Target, a peptidoglycan-binding protein: MLKKSIRRGLVAAAALTLSTAALAGTAQASTTAPWLGYGHTTSGTGVWCVQHLVNDYRRAAGEAAIGEDSQWGPQTDGAVREFQQVVLGSSQADGVVGPATGSKLMNYDWTDSYAGPNGACKPFVPTYS

Starting binder, a 63-residue minibinder: MSKKFTKEEREALMAKFRAKRQEFYDAVRAAGDDPNSPEFKAYRKFTEEENELWREFMRNYEA

A model of the two together, with the target as the first chain:
Amino acid sequence: MLKKSIRRGLVAAAALTLSTAALAGTAQASTTAPWLGYGHTTSGTGVWCVQHLVNDYRRAAGEAAIGEDSQWGPQTDGAVREFQQVVLGSSQADGVVGPATGSKLMNYDWTDSYAGPNGACKPFVPTYS
Amino acid sequence: MSKKFTKEEREALMAKFRAKRQEFYDAVRAAGDDPNSPEFKAYRKFTEEENELWREFMRNYEA
């Protein structure tokens, strides 16, 4: 009887580990992170990340920072379109952060602890890898 | 070689784009960033015009 109770306790501990695996399903890998911008995700941590990362470009370009308020508006849209034009050299700036734009944002300034291969923004910004 | 634009000309075009974008920022924000507002639709029409100008520039910058 005691061994059956101990085994059921271990199964409950295994169920707790399954619960933590289910919670891990809320963490997004950068390759599956939602696209950001008008017509996509327009609020939340991914938007904050884009605002913060594009401000690395704006600081280097001598421009005033945009607000990092987690809300996509025309200032954020315009900043991302300029980044696409100048840094990506894109002939089509759509203001949407997919893997192409997201990879460039994450790699623009690795001294930013939110950027780079291990940066805190990695799970929230779409990238190719 | 007769149509290549310089980096300085690219920077000047960007400055013009920034000035035009600024005209829309306050109006769209005041309308709550509502995609159905006339302010938002006007901004999006402007972005289409900006992209056409940018494509024309880029054809002569990298050709």
């Amino acid at each position: 009887m005691l061994k059956k109770s101990i085994r059921r306790g271990l199964v409950a501990a295994a169920a707790l580990t399954l619960s933590t695996a289910a919670l891990a399903g809320t963490a997004q890998a950068s390759t599956t992170a939602p696209w950001l911008g008008y017509g996509h995700t327009t609020s939340g941590t991914g938007v904050w990340c884009v605002q913060h990362l594009v401000n690395d470009y704006r600081r280097a370009a001598g421009e005033a920072a945009i607000g990092e308020d987690s809300q996509w508006g025309p200032q954020t849209d315009g900043a991302v379109r300029e980044f696409q034009q100048v840094v990506l050299g894109s002939s089509q700036a759509d203001g949407v952060v997919g893997p192409a734009t997201g990879s460039k944002l994450m790699n623009y300034d690795w001294t930013d602890s939110y950027a780079g291969p291990n940066g805190a923004c990695k799970p929230f910004v779409p990238t190719y890898s | 070689m007769s149509k290549k634009f310089t980096k300085e000309e690219r920077e000047a075009l960007m400055a013009k784009f920034r000035a035009k974008r600024q005209e829309f920022y306050d109006a769209v924000r005041a309308a709550g960033d509502d995609p159905n507002s006339p302010e938002f639709k006007a901004y999006r029409k402007f972005t289409e015009e900006e992209n056409e100008l940018w494509r024309e520039f880029m054809r002569n910058y990298e050709a």

The site centres on a helical stretch of the target running from P74 to V86, flanked by loops that carry Y38, E63 and G89 to D94. The binder lays two helices against it, and its R18, R21, R44 and E50 form salt bridges there. Every structure and every change in binding described here comes from a computational model, not from measurement.

Each design mutates the reference, the best binder so far, which at first is the starting sequence.

Which direction does affinity move with Y25→I + F40→Y?

Prediction: Downward, with no reliable binding pose. In the reference, Y25 on helix 1 rests against the target's P74 and Q75, and F40 on helix 2 against the target's Y38. Aromatic rings stack well on proline, so isoleucine may be a poor substitute, but the pair cannot be separated here.

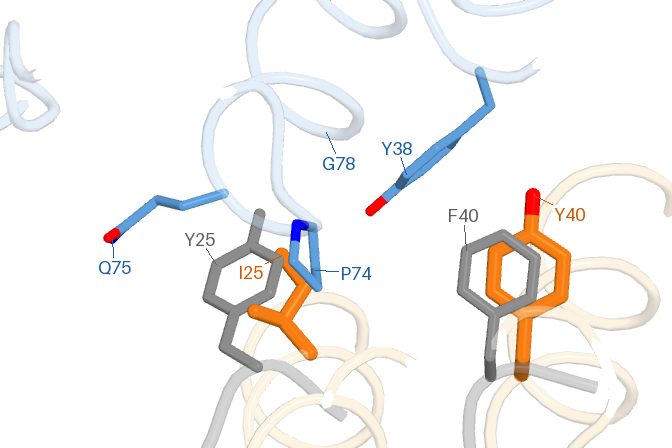
Y25→I + F40→Y near the target's Y38, P74, Q75 and G78, with old side chains gray, new ones orange and target residues blue. Only one of the repeated predictions is pictured each time, with dashes for its possible hydrogen bonds; some don't hold up in repeat predictions, and the text doesn't count them.

Briefly: T47→A + N51→T and binding?

Prediction: Impairs it, and the binder's placement is uncertain. Both sit on helix 2, where T47 touches the target's R81 and N51 hydrogen-bonds to the backbone of its A93. Both replacements have less reach, which could loosen these contacts.

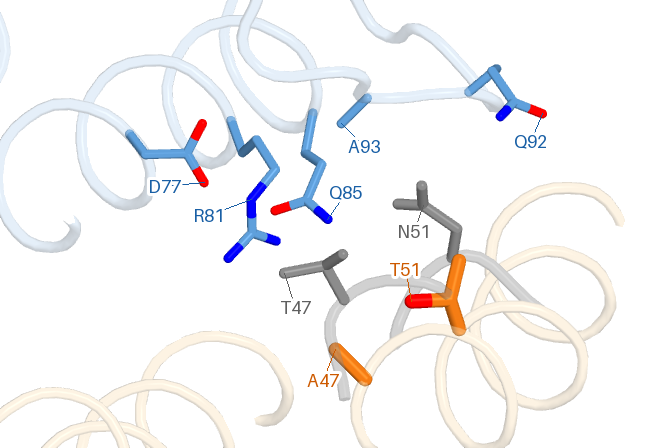
T47→A + N51→T, laid onto the reference pose, with the target's D77, R81, Q85, Q92 and A93.

What is the expected binding outcome of Y25→I + R55→K?

Prediction: Probably diminished binding, without a trustworthy pose. R55 on helix 2 leans on the target's S91, and lysine keeps its charge and much of its length. Losing the ring over the target's P74 is the bigger chemical change, and so the likelier suspect.

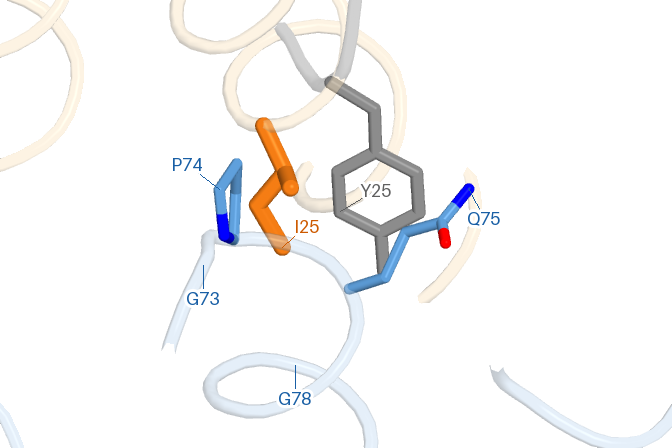
Y25→I, laid onto the reference pose, with the target's G73, P74, Q75 and G78.

If we swap in R29→A + T47→A, does the binder hold on any differently?

Prediction: Yes, it loses hold, and no pose is convincing. R29 on helix 1 has no lasting contact with the target, whereas T47 lies against the target's R81. That points tentatively to T47, though R29 could matter indirectly.

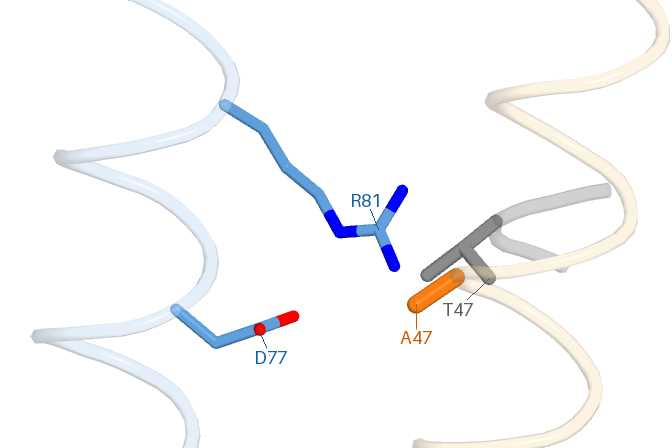
T47→A beside the target's D77 and R81.

Which way does affinity go with M14→N + D33→L?

Prediction: Downward, and the model cannot place the binder with confidence. M14 on helix 1 covers the target's E82, Q85 and V86, a job that short, polar asparagine may do poorly. D33, in the binder's loop, only grazes the target's Y38 and W72 to P74.

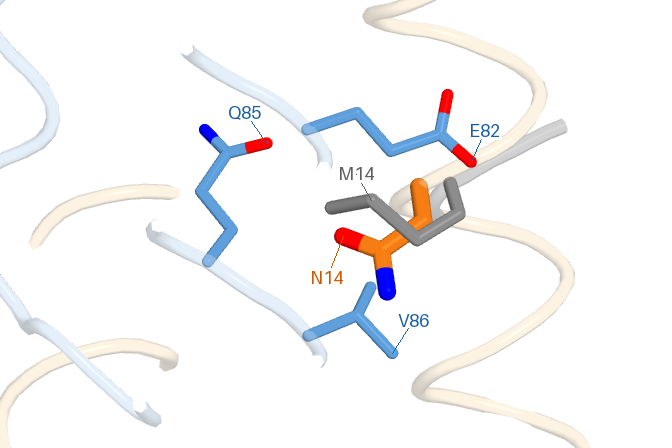
M14→N, laid onto the reference pose, with the target's E82, Q85 and V86.

Briefly: R10→E + F17→W and binding?

Prediction: Impairs it, leaving the pose in doubt. On helix 1, R10 brushes the target's V86 and F17 sits against its Q85. Glutamate reverses a charge on the helix that faces the target's acidic E63 and E82, while tryptophan may crowd Q85. Either could be responsible.

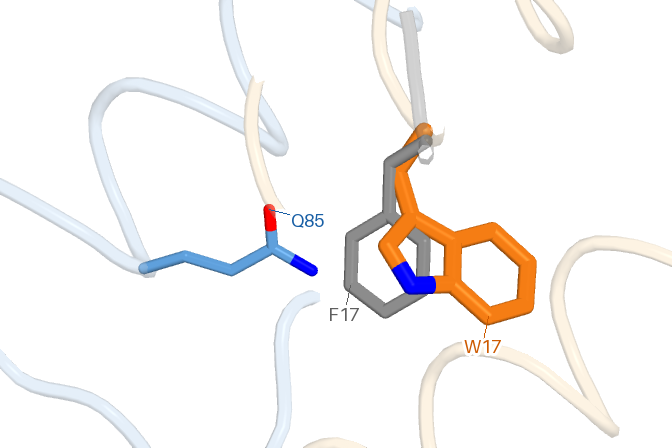
F17→W, laid onto the reference pose, with the target's Q85.

What binding outcome should we expect from R18→V + D33→G?

Prediction: Probably diminished binding, with no dependable pose. R18 on helix 1 forms salt bridges with the target's E63 and E82, which valine cannot do. Glycine may also make the binder's loop floppier.

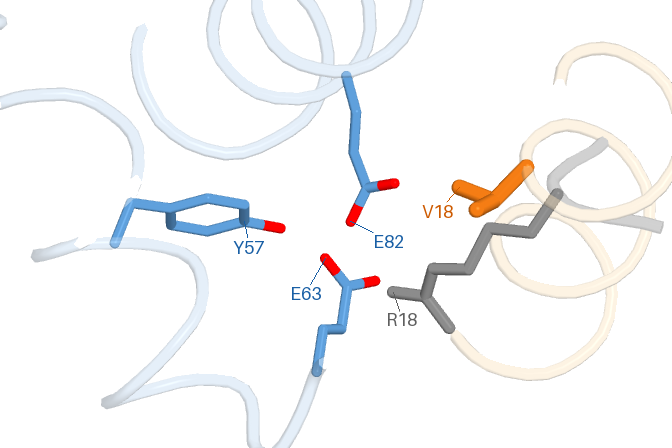
R18→V, laid onto the reference pose, with the target's Y57, E63 and E82.

With R29→N + M58→S, does the binder hold the target any differently?

Prediction: Yes, it loses hold, and its position is unresolved. R29 has no regular partner, but M58 on helix 2 lies across the target's G89 and S91. Serine is probably too small to cover that loop, and both new residues favor helices less than the old ones.

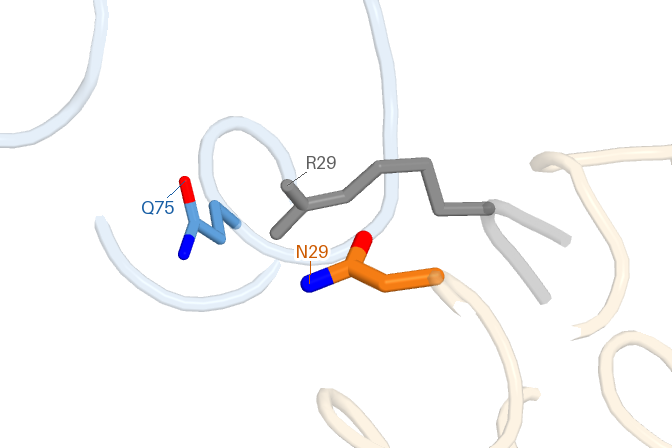
R29→N near the target's Q75.

Which direction does affinity move with R21→K + Y43→H?

Prediction: Downward, with no clear pose. R21 on helix 1 pairs with the target's E82 and hydrogen-bonds to its Q85, despite the like charge of the target's R81 nearby. Y43 on helix 2 contacts the target's P74 and hydrogen-bonds to its D77. Lysine has fewer hydrogen-bond donors and histidine is shorter, so both sets of contacts may suffer.

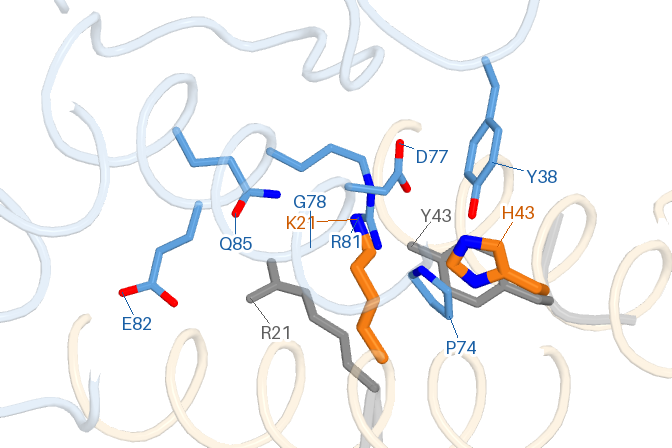
R21→K + Y43→H, laid onto the reference pose, with the target's Y38, P74, D77, G78, R81, E82 and Q85.

Briefly: F40→N + Y43→D and binding?

Prediction: Impairs it, and no pose stands out. Helix 2 gives up the rings that meet the target's Y38, P74 and D77. Aspartate also puts a negative charge where tyrosine donated a hydrogen bond to D77, which plausibly adds repulsion.

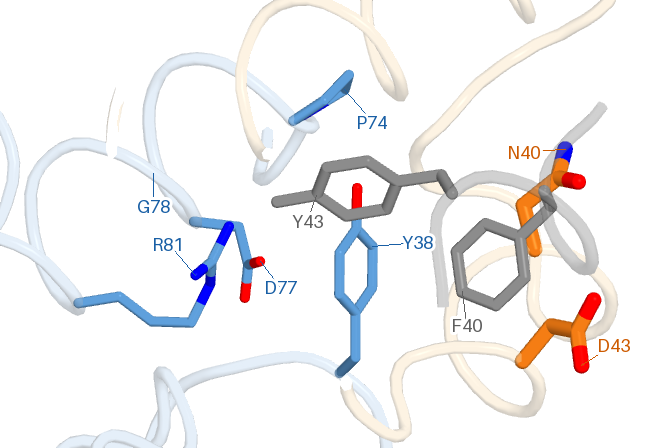
F40→N + Y43→D, laid onto the reference pose, with the target's Y38, P74, D77, G78 and R81.

What is the expected binding outcome of V28→L + Y43→R?

Prediction: Probably diminished binding, with uncertain placement. V28 on helix 1 and Y43 both touch the target's P74. Arginine could in principle pair with the target's D77, but it lacks tyrosine's aromatic ring, and the larger leucine may not fit beside the proline.

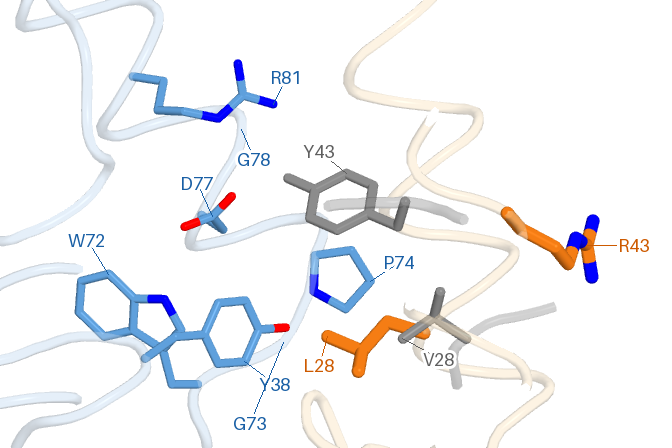
V28→L + Y43→R, laid onto the reference pose, with the target's Y38, W72, G73, P74, D77, G78 and R81.

If we swap in D33→N + N51→D, does the hold change?

Prediction: Yes, it weakens, and the pose is unreliable. The binder's loop loses a charge at the rim of the site. At position 51, aspartate cannot donate the hydrogen bond that asparagine probably offers to the backbone of the target's A93. The starting sequence remains the reference.

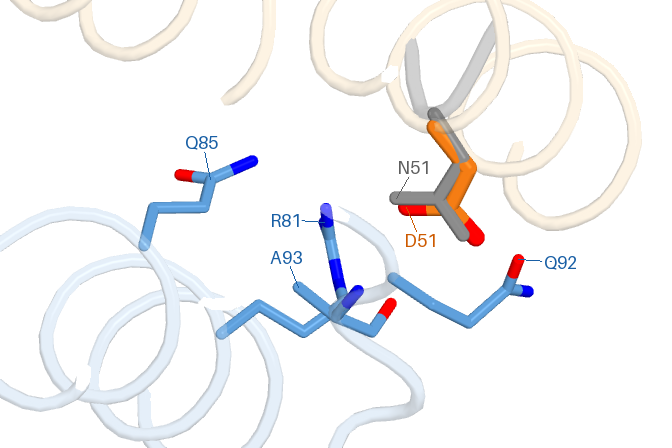
N51→D, laid onto the reference pose, with the target's R81, Q85, Q92 and A93.

Which way does affinity go with F46→Y + R55→K?

Prediction: Upward, by a large margin. Position 46 on helix 2 has no persistent target contact with either ring, and K55 rests on the target's S91 just as arginine did. Elsewhere, the binder's E50 gains a hydrogen bond to the target's Q85. The helix may settle a little differently, but the mutated residues' own contacts do not explain the gain. Both mutations enter the new reference.

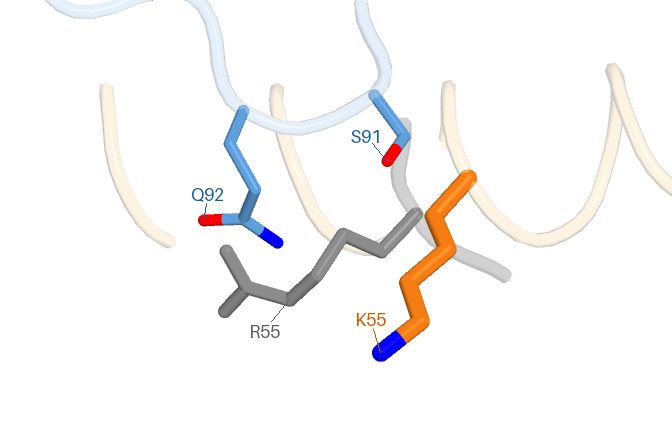
R55→K beside the target's S91 and Q92.

Briefly: Y25→I + N51→T and binding?

Prediction: Impairs it severely, and the binder adopts another pose. I25 leaves the target's P74 and Q75 and only skims its P123. In the current reference, N51 touches the target's Q92 and hydrogen-bonds to its R81 and A93 backbone; T51 finds no regular partner. These losses may follow from the move as much as cause it.

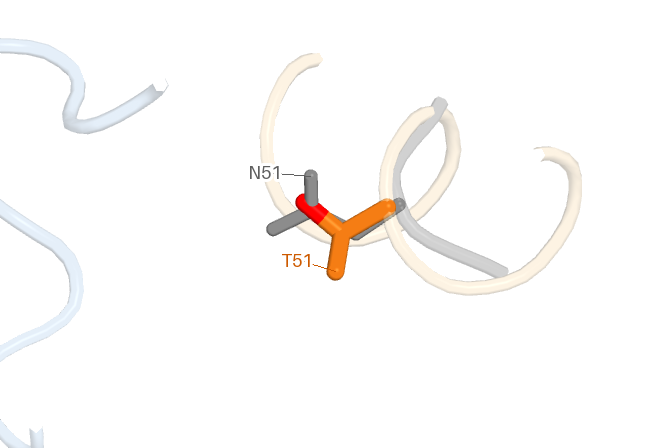
N51→T, with the old binder laid onto the new pose and no target residue close enough to draw.

What binding outcome should we expect from Y25→I + T47→A?

Prediction: Probably much diminished binding. I25 still meets the target's P74 and Q75, and A47 still touches its R81. Yet R81 loses its hydrogen bonds with the binder's positions 47 and 51 and its salt bridge with the binder's E50. The binder's R21 escapes R81's like charge and, with Y43, picks up contact with the target's G78, but this apparently cannot make up for the broken network.

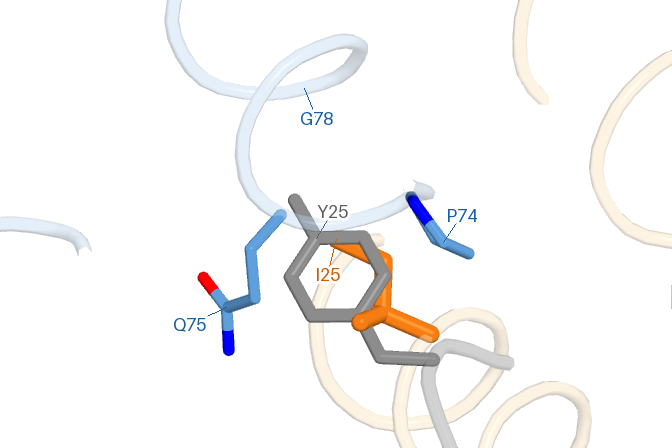
Y25→I beside the target's P74, Q75 and G78.

With D33→I + K55→M, does the binder hold the target any differently?

Prediction: Yes, it loses hold badly, and no credible pose emerges. In this reference, the loop's D33 touches and hydrogen-bonds to the target's Y38, while K55 lies on its S91. Both become hydrophobic, which may suit these polar partners poorly.

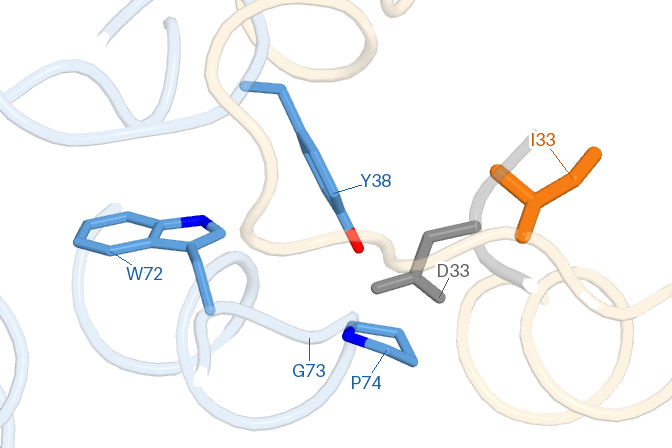
D33→I, laid onto the reference pose, with the target's Y38, W72, G73 and P74.

Which direction does affinity move with M14→F + Y43→F?

Prediction: Downward, with the binder relocated. Position 14 trades the target's E82 and V86 for its N118, and position 43 trades the target's D77 for its T45 and F124. Phenylalanine lacks the hydroxyl that bonded to D77, suggesting a ring alone is not enough, although the stiffer side chain at 14 could also be the cause.

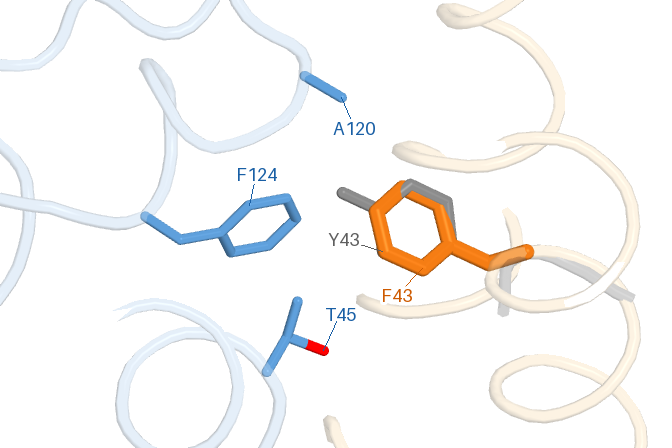
Y43→F, with the old binder laid onto the new pose, near the target's T45, A120 and F124.

Briefly: R44→V + E50→D and binding?

Prediction: Impairs it greatly, and the pose changes. On helix 2, R44 only grazes the target's D94 in this reference, and V44 ends up against its Y114. E50 links the target's R81 and Q85, whereas D50 holds on to nothing consistently. Aspartate keeps the charge but may be one carbon too short.

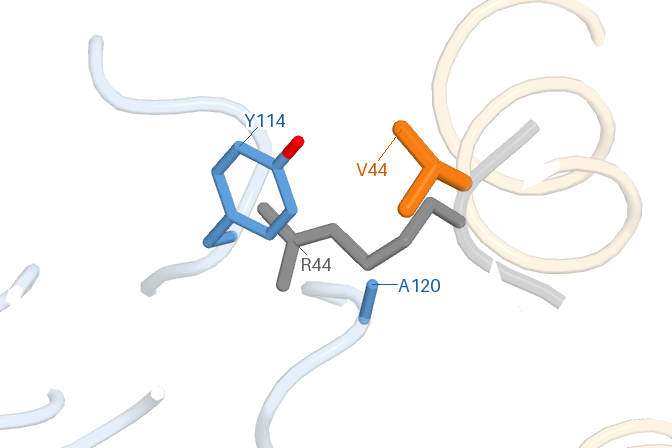
R44→V, with the old binder laid onto the new pose, near the target's Y114 and A120.

What is the expected binding outcome of F40→Y + N51→T?

Prediction: Probably improved binding. Y40 keeps its ring against the target's Y38, adds a hydrogen bond to it and reaches the target's P74. T51 gives up the target's Q92 and A93 but still hydrogen-bonds to its R81. On helix 1, R10 and F17 gain contacts with the target's Q85, and R21 meets its G78 while clearing R81's charge; M14 and R18 lose some packing.

Both mutations join the reference. Each previously appeared in weaker designs, alongside Y25→I or T47→A, so their value seems to depend on their company.

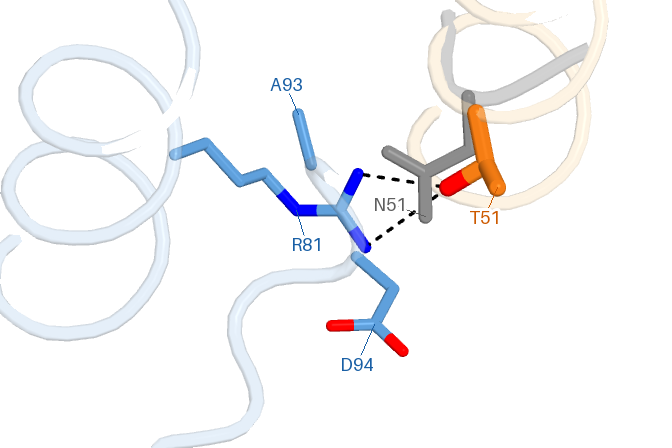
N51→T, with the old binder laid onto the new pose, near the target's R81, A93 and D94.

The best design overall carries F40→Y + F46→Y + N51→T + R55→K. It is predicted to bind far better than the start, with a confidently modelled interface.

Final binder: MSKKFTKEEREALMAKFRAKRQEFYDAVRAAGDDPNSPEYKAYRKYTEEETELWKEFMRNYEA

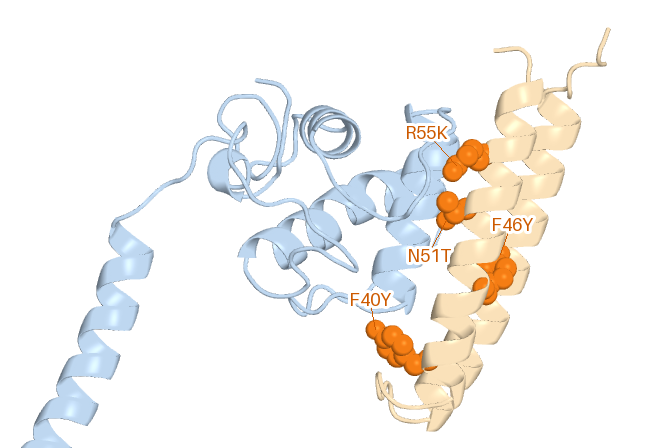
The final complex, with the target pale blue, the binder pale orange and side chains that differ from the start as orange spheres.

What does this target want? Mutations came in pairs, so preferences at single positions are inferences. Around the target's Y38, P74 and D77, the predictions favor tyrosines at binder positions 25, 40 and 43, with valine at 28. Their rings supply packing, and the hydroxyls at 40 and 43 can add hydrogen bonds. The target's R81 and Q85 appear to want a full-length glutamate at 50, with threonine at 47 and threonine or asparagine at 51 also meeting R81.

On helix 1, the predictions favor keeping R18 for the target's E63 and E82, and R10, M14, F17 and R21 around its Q85 and V86. The binder's W54 and M58 cover the target's loop from G89 to A93. Y46 and K55 are favored together, for reasons that remain unclear.

The predictions argue against isoleucine at 25, alanine at 47 and replacing Y43 or the loop's D33. They also discourage shortening the charged side chains that form the salt bridges, even when the charge is kept.